# Nanobody substitutions against an acylphosphatase

The target was an acylphosphatase from the PVC group.

Target sequence: MSAETTHLQARFHGRVQGVGFRFYTIQLARGYAVSGFVRNEADGTVWLEAEGEEAEVKRFLGALREGMSAFIRQCDETYGCREPQFSGFNLG

Starting nanobody, numbered sequentially: QVQLQESGGGLVQAGGSLRLSCAVSGIILSSYVLYWYRQAPGKQRELVAIIISGDRTFYADSAKGRFTISRDNTKNTVYLQMDNLKPEDTAVYYCNASNIDGDYWGQGTQVTVSS

Folding the sequences together gives this model.
Amino acid sequence: MSAETTHLQARFHGRVQGVGFRFYTIQLARGYAVSGFVRNEADGTVWLEAEGEEAEVKRFLGALREGMSAFIRQCDETYGCREPQFSGFNLG
Amino acid sequence: QVQLQESGGGLVQAGGSLRLSCAVSGIILSSYVLYWYRQAPGKQRELVAIIISGDRTFYADSAKGRFTISRDNTKNTVYLQMDNLKPEDTAVYYCNASNIDGDYWGQGTQVTVSS
């Protein structure tokens, strides 16, 4: 019961591959209590999943969008709640 | 048009320091994310440091604590201060300015660290 955590799924559109987006995301995540992964998708987007306390996950996403705003045209985000499934923050 | 020109490379003894400069023309630096990359012979080019809006900086683990990226918007110049240099830092160093509209690279400057 008490093992559930906030689960973010996000897709970033724009010039988001080949610009250090995943590197920035991993470095940024070290300053937040979140776990998950980030990966490039074949369609040119970047996919992100993150889990943690709701406020922390939202602050993480906000900081990521602000820091990479020069490259992001659109971010599609969905929040859910589930048991934790990630350890650390890695390349997916 | 847009030009990025690195300088400040050279030969230095291990433990020494170098300051790389990247003179930029044709763009307004504040509208771009600014990077230093490096590439050693036979290796893939790797990201070293990023400076984004608000002058927030991020570093690869190999550079953290030894290298500092900065910029001077009045001189339209990006810098990489490199301290406590190691032979493993030997590479061609490139500056890069990029955003959703453009991606611009310098031609690189050689850094060689002797033991």
């Amino acid at each position: 019961m008490s093992a559930e955590t906030t689960h973010l799924q996000a897709r970033f559109h724009g010039r988001v591959q080949g610009v250090g987006f995943r590197f920035y995301t991993i470095q940024l995540a070290r300053g937040y209590a979140v776990s998950g992964f980030v990966r490039n998708e074949a369609d040119g987007t970047v996919w992100l999943e993150a889990e943690g306390e709701e406020a922390e996950v939202k602050r993480f996403l906000g900081a990521l969008r602000e820091g990479m705003s020069a490259f992001i045209r659109q971010c599609d985000e969905t929040y859910g709640c589930r048991e934790p499934q990630f350890s650390g923050f890695n390349l997916g | 048009q847009v030009q990025l020109q690195e300088s400040g490379g050279g030969l230095v003894q291990a433990g020494g320091s170098l300051r790389l400069s990247c003179a930029v023309s044709g763009i307004i630096l504040s509208s771009y994310v600014l990077y230093w990359y490096r590439q050693a012979p036979g290796k893939q080019r790797e990201l070293v440091a990023i400076i984004i809006s608000g002058d927030r900086t991020f570093y690869a683990d190999s550079a953290k604590g030894r290298f500092t990226i900065s910029r001077d918007n009045t001189k339209n110049t990006v810098y990489l201060q490199m301290d406590n240099l190691k032979p493993e830092d030997t590479a061609v160093y490139y500056c890069n300015a990029s955003n959703i509209d453009g991606d611009y690279w310098g031609q690189g400057t050689q850094v060689t660290v002797s033991s």

All structures and outcomes here are computational predictions, untested by experiment.

## S53I

Binder Ser53, in CDR2, only grazed target Glu66. With isoleucine there, the design scored level with the starting sequence, which remained the template. Ile53 merely brushed target Ala70, probably too peripheral a contact to matter.

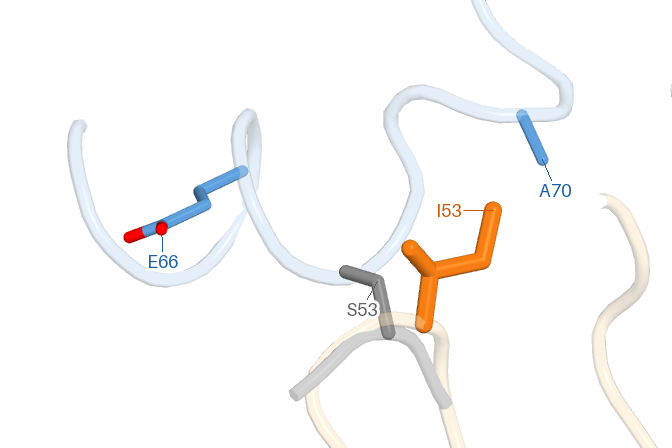
S53I near target Glu66 and Ala70, with the old side chain gray, the new one orange and target residues blue. These views use one predicted model apiece and draw its polar contacts as dashes; the text goes by what most predictions agree on, which may be fewer bonds.

## Y59A and D101H

Tyr59 in CDR2 lightly touched target Phe23 and Gln27, and Asp101 in CDR3 grazed target Arg15. The calculation was indifferent to replacing both. Ala59 kept the faint contacts and His101 made no steady ones, suggesting that neither original side chain contributed much.

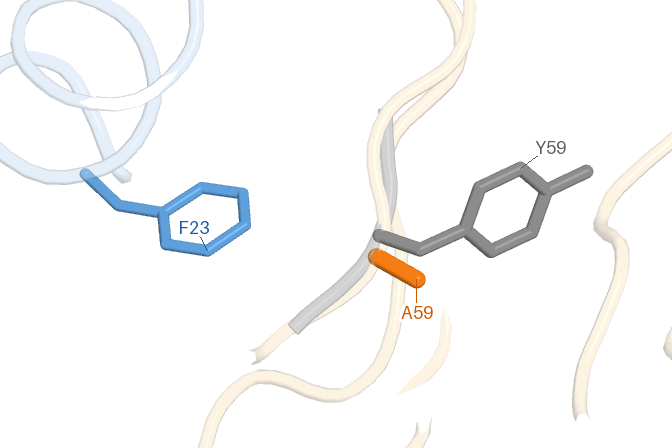
Y59A beside target Phe23.

## Y35V

Tyr35 in CDR1 hydrogen-bonded to the backbone of target Val19 and packed against Val19 and Phe71. Valine was strongly disfavored, and no reliable binding pose emerged. Being short and lacking a hydroxyl, it presumably could neither fill the space nor supply the hydrogen bond.

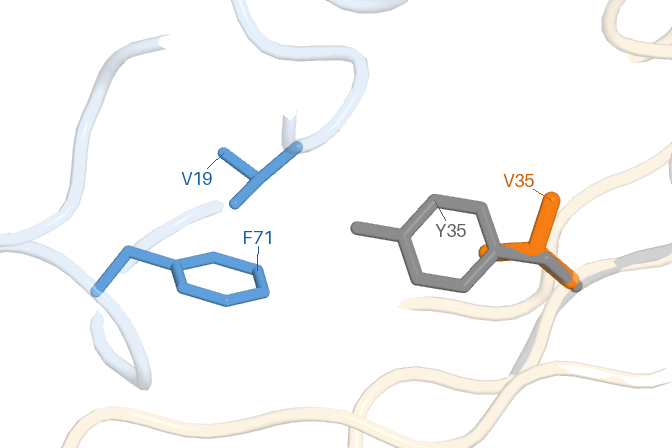
Y35V overlaid on the template's pose, with target Val19 and Phe71.

## F58I and N99L

Phe58 in CDR2 lay against target Tyr24, while Asn99 in CDR3 made a backbone hydrogen bond to target Arg15 and packed on Ala70. This design scored below the template. Its pose was uncertain, and the loss could not be assigned to either substitution.

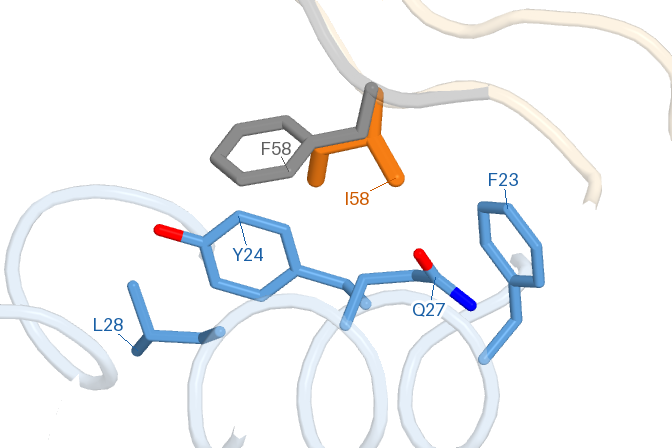
F58I overlaid on the template's pose, with target Phe23, Tyr24, Gln27 and Leu28.

## F58H

Phe58, the partner of target Tyr24, was changed alone to histidine. The design scored about the same, and the template stood. His58 reached target Tyr24, Gln27 and Leu28, and binder Arg56 gained a salt bridge to target Glu66. Lost packing by binder Tyr35 and Ile100 may have offset these gains.

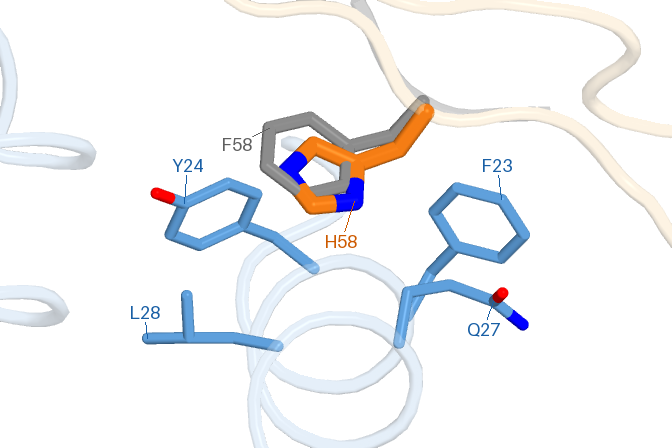
F58H among target Phe23, Tyr24, Gln27 and Leu28.

## I50F, Y59A and N99L

Ile50 in CDR2 packed against target Phe23, Tyr59 grazed Phe23 and Gln27, and Asn99 contacted target Arg15 and Ala70. The triple substitution was neither favored nor disfavored. Phe50 added target Tyr24, Ala59 formed a backbone hydrogen bond to Gln27, and Leu99 kept the Arg15 bond but lost Ala70. Leucine at 99 was thus tolerable in this combination.

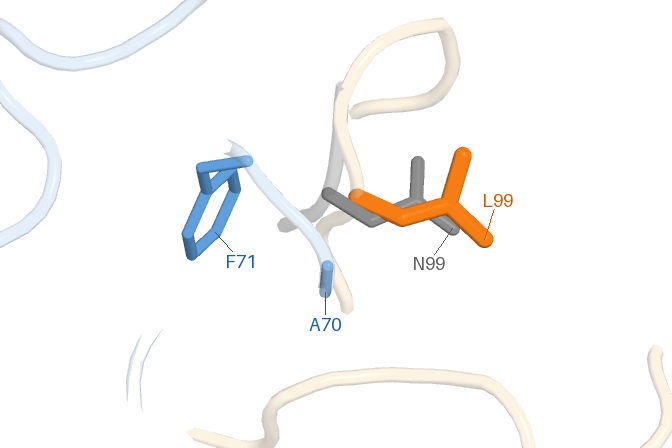
N99L near target Ala70 and Phe71.

## F58E and S98K

Phe58 rested on target Tyr24, and Ser98 in CDR3 on target Phe71. The calculation favored this pair, and the design became the template. Glu58 packed against Tyr24 and Gln27, Lys98 spanned target Val19 and Phe71, and binder Arg56 settled on Tyr24. Binder Tyr35 and Asn99 lost their packing on Phe71 and Ala70, respectively. Lysine's long aliphatic stem may have covered more nonpolar surface, although neither substitution was tested alone.

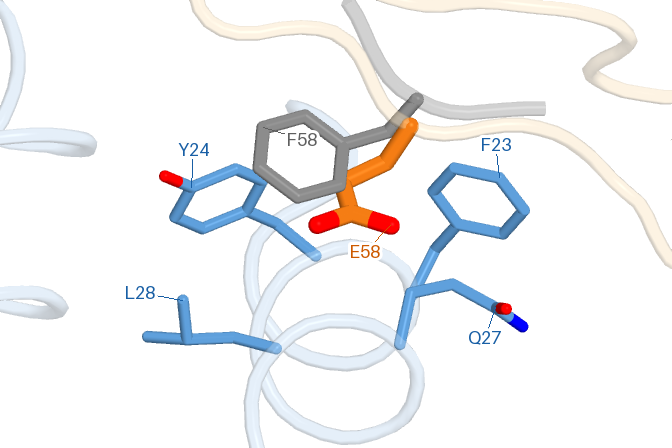
F58E with target Phe23, Tyr24, Gln27 and Leu28.

## I52T

Ile52 in CDR2 packed against target Tyr24 and Gly67. The threonine design scored above the template and replaced it. Thr52 kept both contacts, while binder Ala60 gained target Phe23 and Arg56 lost its packing on Tyr24. A smaller, more polar side chain may have let CDR2 sit more comfortably against the target helices.

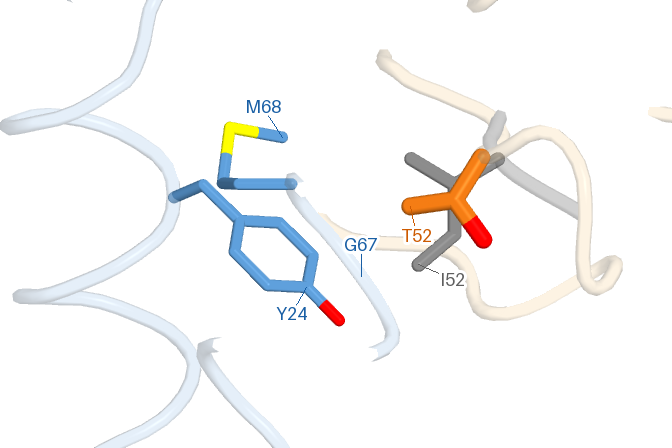
I52T beside target Tyr24, Gly67 and Met68.

## V33M, R56F and N99E

Val33 in CDR1 packed on target Phe71, Arg56 in CDR2 skimmed target Tyr24, Tyr32, Ala63 and Glu66, and Asn99 bonded through its backbone to target Arg15. Together, the substitutions scored far below the template. Yet Met33 added target Met68, Phe56 packed on Glu66, and Glu99 kept the backbone bond. The contacts did not explain the drop, though crowding at 33 or the shift toward negative charge could have contributed.

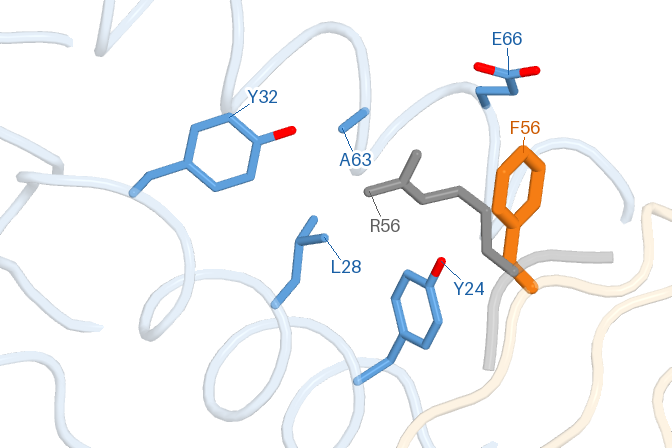
R56F with target Tyr24, Leu28, Tyr32, Ala63 and Glu66.

## V33E and R56N

Val33, against target Phe71, and Arg56, loosely touching target Tyr24, Glu66 and their surroundings, were both made into shorter-reaching or acidic residues: asparagine at 56 and glutamate at 33. The calculation strongly disfavored the result. Glu33 lay against target Ala70 and Phe71, and Asn56 only grazed Tyr24, Glu66 and Gly67. A carboxylate on a nonpolar patch was plausibly costly, but the loss of arginine was an equally untested explanation.

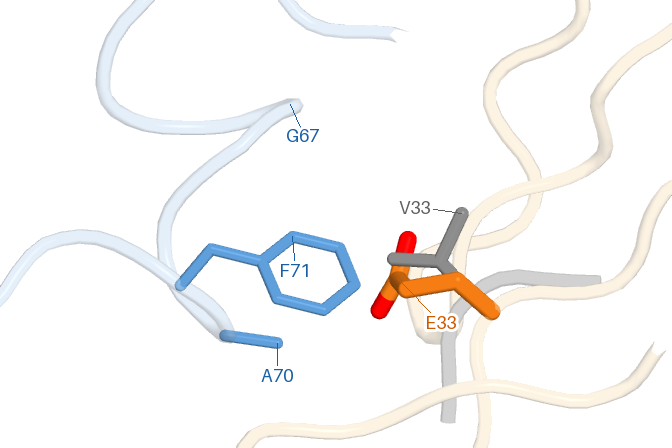
V33E near target Gly67, Ala70 and Phe71.

## N99F

Asn99, whose backbone bonded to target Arg15, was replaced by phenylalanine alone. The design fell far below the template and had no dependable pose. Since leucine and glutamate had each preserved that bond in a design, the bulky ring may have disturbed the shape or placement of CDR3.

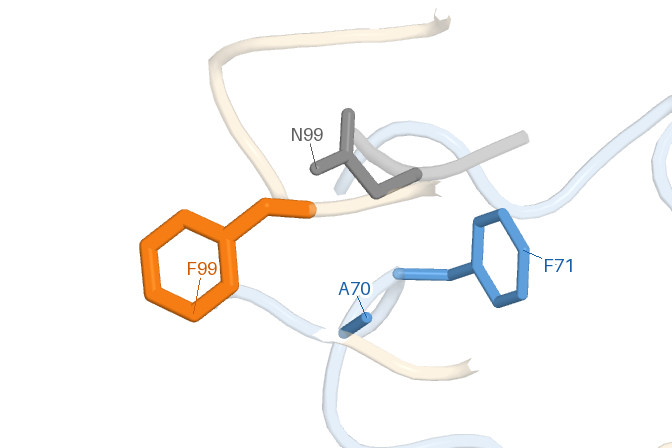
N99F near target Ala70 and Phe71.

## E58H

Glu58 packed against target Tyr24 and Gln27. Histidine in its place was disfavored. His58 kept both contacts and added target Leu28, so broader contact did not bring a better result. With histidine earlier matching phenylalanine, this suggested that glutamate suited the site better than either ring.

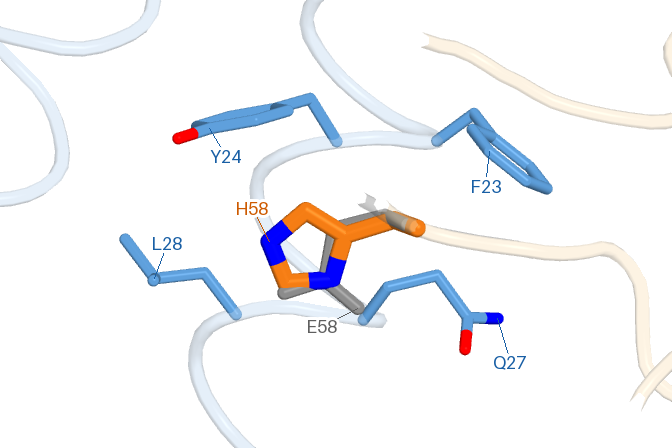
E58H among target Phe23, Tyr24, Gln27 and Leu28.

## E58I

Glu58, on target Tyr24 and Gln27, was next changed to isoleucine. This design scored on a par with the template, which was retained. Ile58 added target Phe23, and binder Arg56 packed on target Tyr24 and Leu28. A negative charge was apparently dispensable here, and side-chain shape may have mattered more.

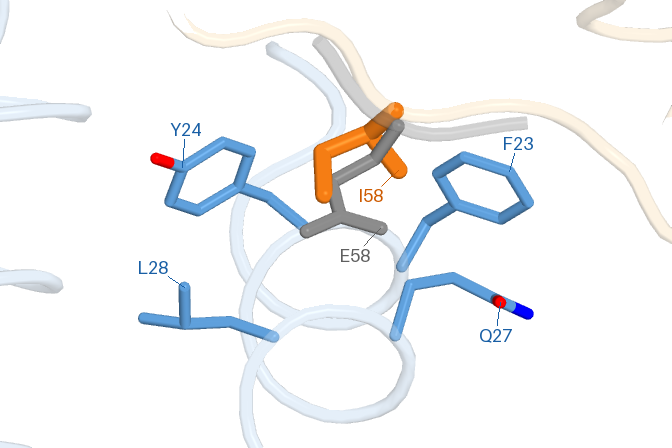
E58I with target Phe23, Tyr24, Gln27 and Leu28.

## S53I, T57A and I100M

In CDR2, Ser53 grazed target Ser69 and Thr57 had no steady contact. Ile100 in CDR3 packed on target Phe71 and made a backbone-to-backbone hydrogen bond with Ala70. Favored by the calculation, this design became the template. Met100 kept both interactions and added target Arg15, while binder Arg56 packed on target Tyr24 and Leu28. Ile53 only brushed Ala70, and Ala57 stayed clear of the target. Methionine's flexible reach was a plausible source of the gain, but its effect was not isolated.

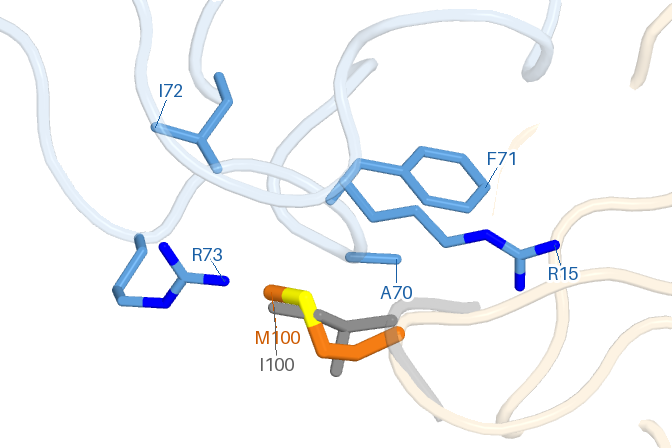
I100M with target Arg15, Ala70, Phe71, Ile72 and Arg73.

## E58F and D101V

Glu58 contacted target Tyr24 and Gln27, and Asp101 lay loosely by target Arg15. The double substitution scored below the template. Phe58 added target Leu28 and binder Met100 gained target Arg73, but binder Ala60 lost target Phe23. Val101 still grazed Arg15. The result fitted a preference against rings at 58, although removing an acid near Arg15 might also have counted.

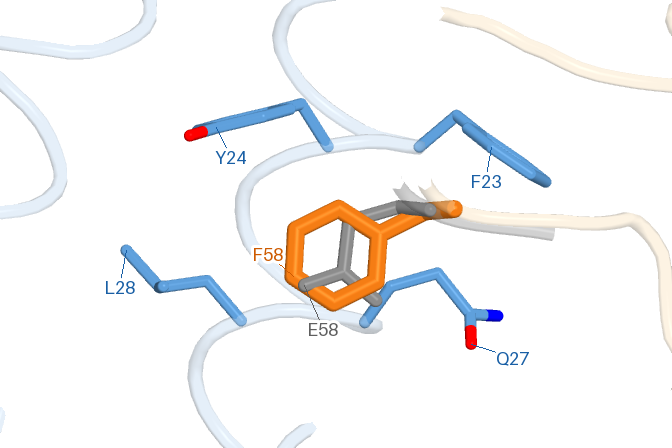
E58F among target Phe23, Tyr24, Gln27 and Leu28.

## M100F and D101G

Met100 packed against target Arg15 and Phe71 and bonded to the Ala70 backbone, while Asp101 grazed Arg15. The calculation disfavored changing the two. Phe100 kept every interaction and added target Gly14 and Arg73, whereas Gly101 had no steady contact. A rigid ring or a glycine-loosened loop may have been responsible, as the contacts showed no clear cause.

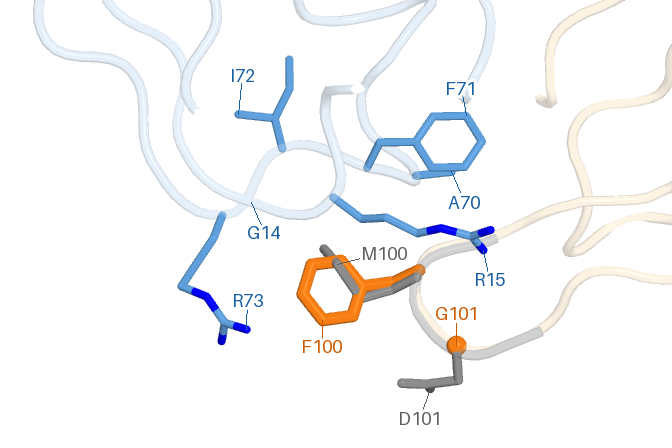
M100F and D101G with target Gly14, Arg15, Ala70, Phe71, Ile72 and Arg73.

## Y59V and K98V

Tyr59 lightly touched target Phe23 and Gln27, and Lys98 spanned target Val19 and Phe71. The design with two valines scored below the template. Val59 kept the light contacts and binder Ile53 gained packing on target Ala70, but Val98 no longer reached Val19, and binder Met100 lost its backbone bond to Ala70. Because position 59 had tolerated alanine, shortening residue 98 was the likelier cause.

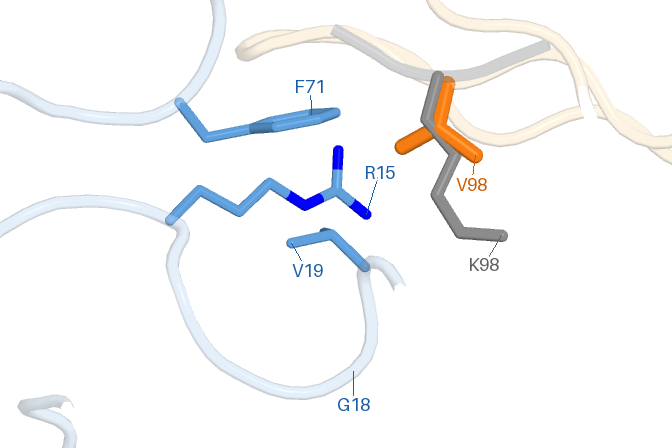
K98V with target Arg15, Gly18, Val19 and Phe71.

## The final design and the target's preferences

The best design carried I52T, S53I, T57A, F58E, S98K and I100M. It scored far above the starting nanobody, with a confidently predicted interface.

Final sequence: QVQLQESGGGLVQAGGSLRLSCAVSGIILSSYVLYWYRQAPGKQRELVAIITIGDRAEYADSAKGRFTISRDNTKNTVYLQMDNLKPEDTAVYYCNAKNMDGDYWGQGTQVTVSS

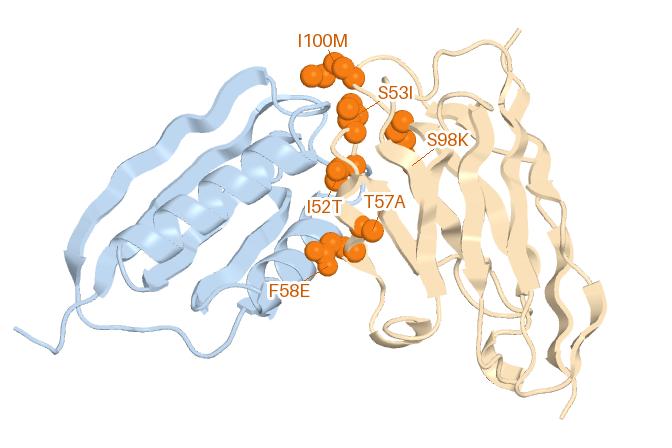
The final complex, with the target pale blue, the binder pale orange and substituted side chains as orange spheres.

Around target Val19 and Phe71, the predictions favored Tyr35 with its hydrogen bond, and designs with a small nonpolar Val33 and long, flexible side chains at 98 and 100. CDR3 also made backbone hydrogen bonds, from Asn99 and Gly102 to target Arg15 and from Met100 to target Ala70, and binder Asp103 formed a salt bridge with Arg15.

On the target helix bearing Phe23 and Tyr24, they favored threonine at 52 and glutamate or isoleucine at 58, alongside binder Leu47, Ile50, Arg56 and Ala60. Framework Asp61 paired with target Arg30, and Lys64 hydrogen-bonded to target Gln27 despite lying near Arg30's like charge; neither was varied. Binder positions 53 and 59 appeared permissive.

The predictions argued against valine at 35, phenylalanine at 99 and rings at 58. Less directly, they argued against shortening Lys98, changing Val33 and Arg56 together, or combining Phe100 with Gly101. Additional contacts alone did not reliably improve predicted binding.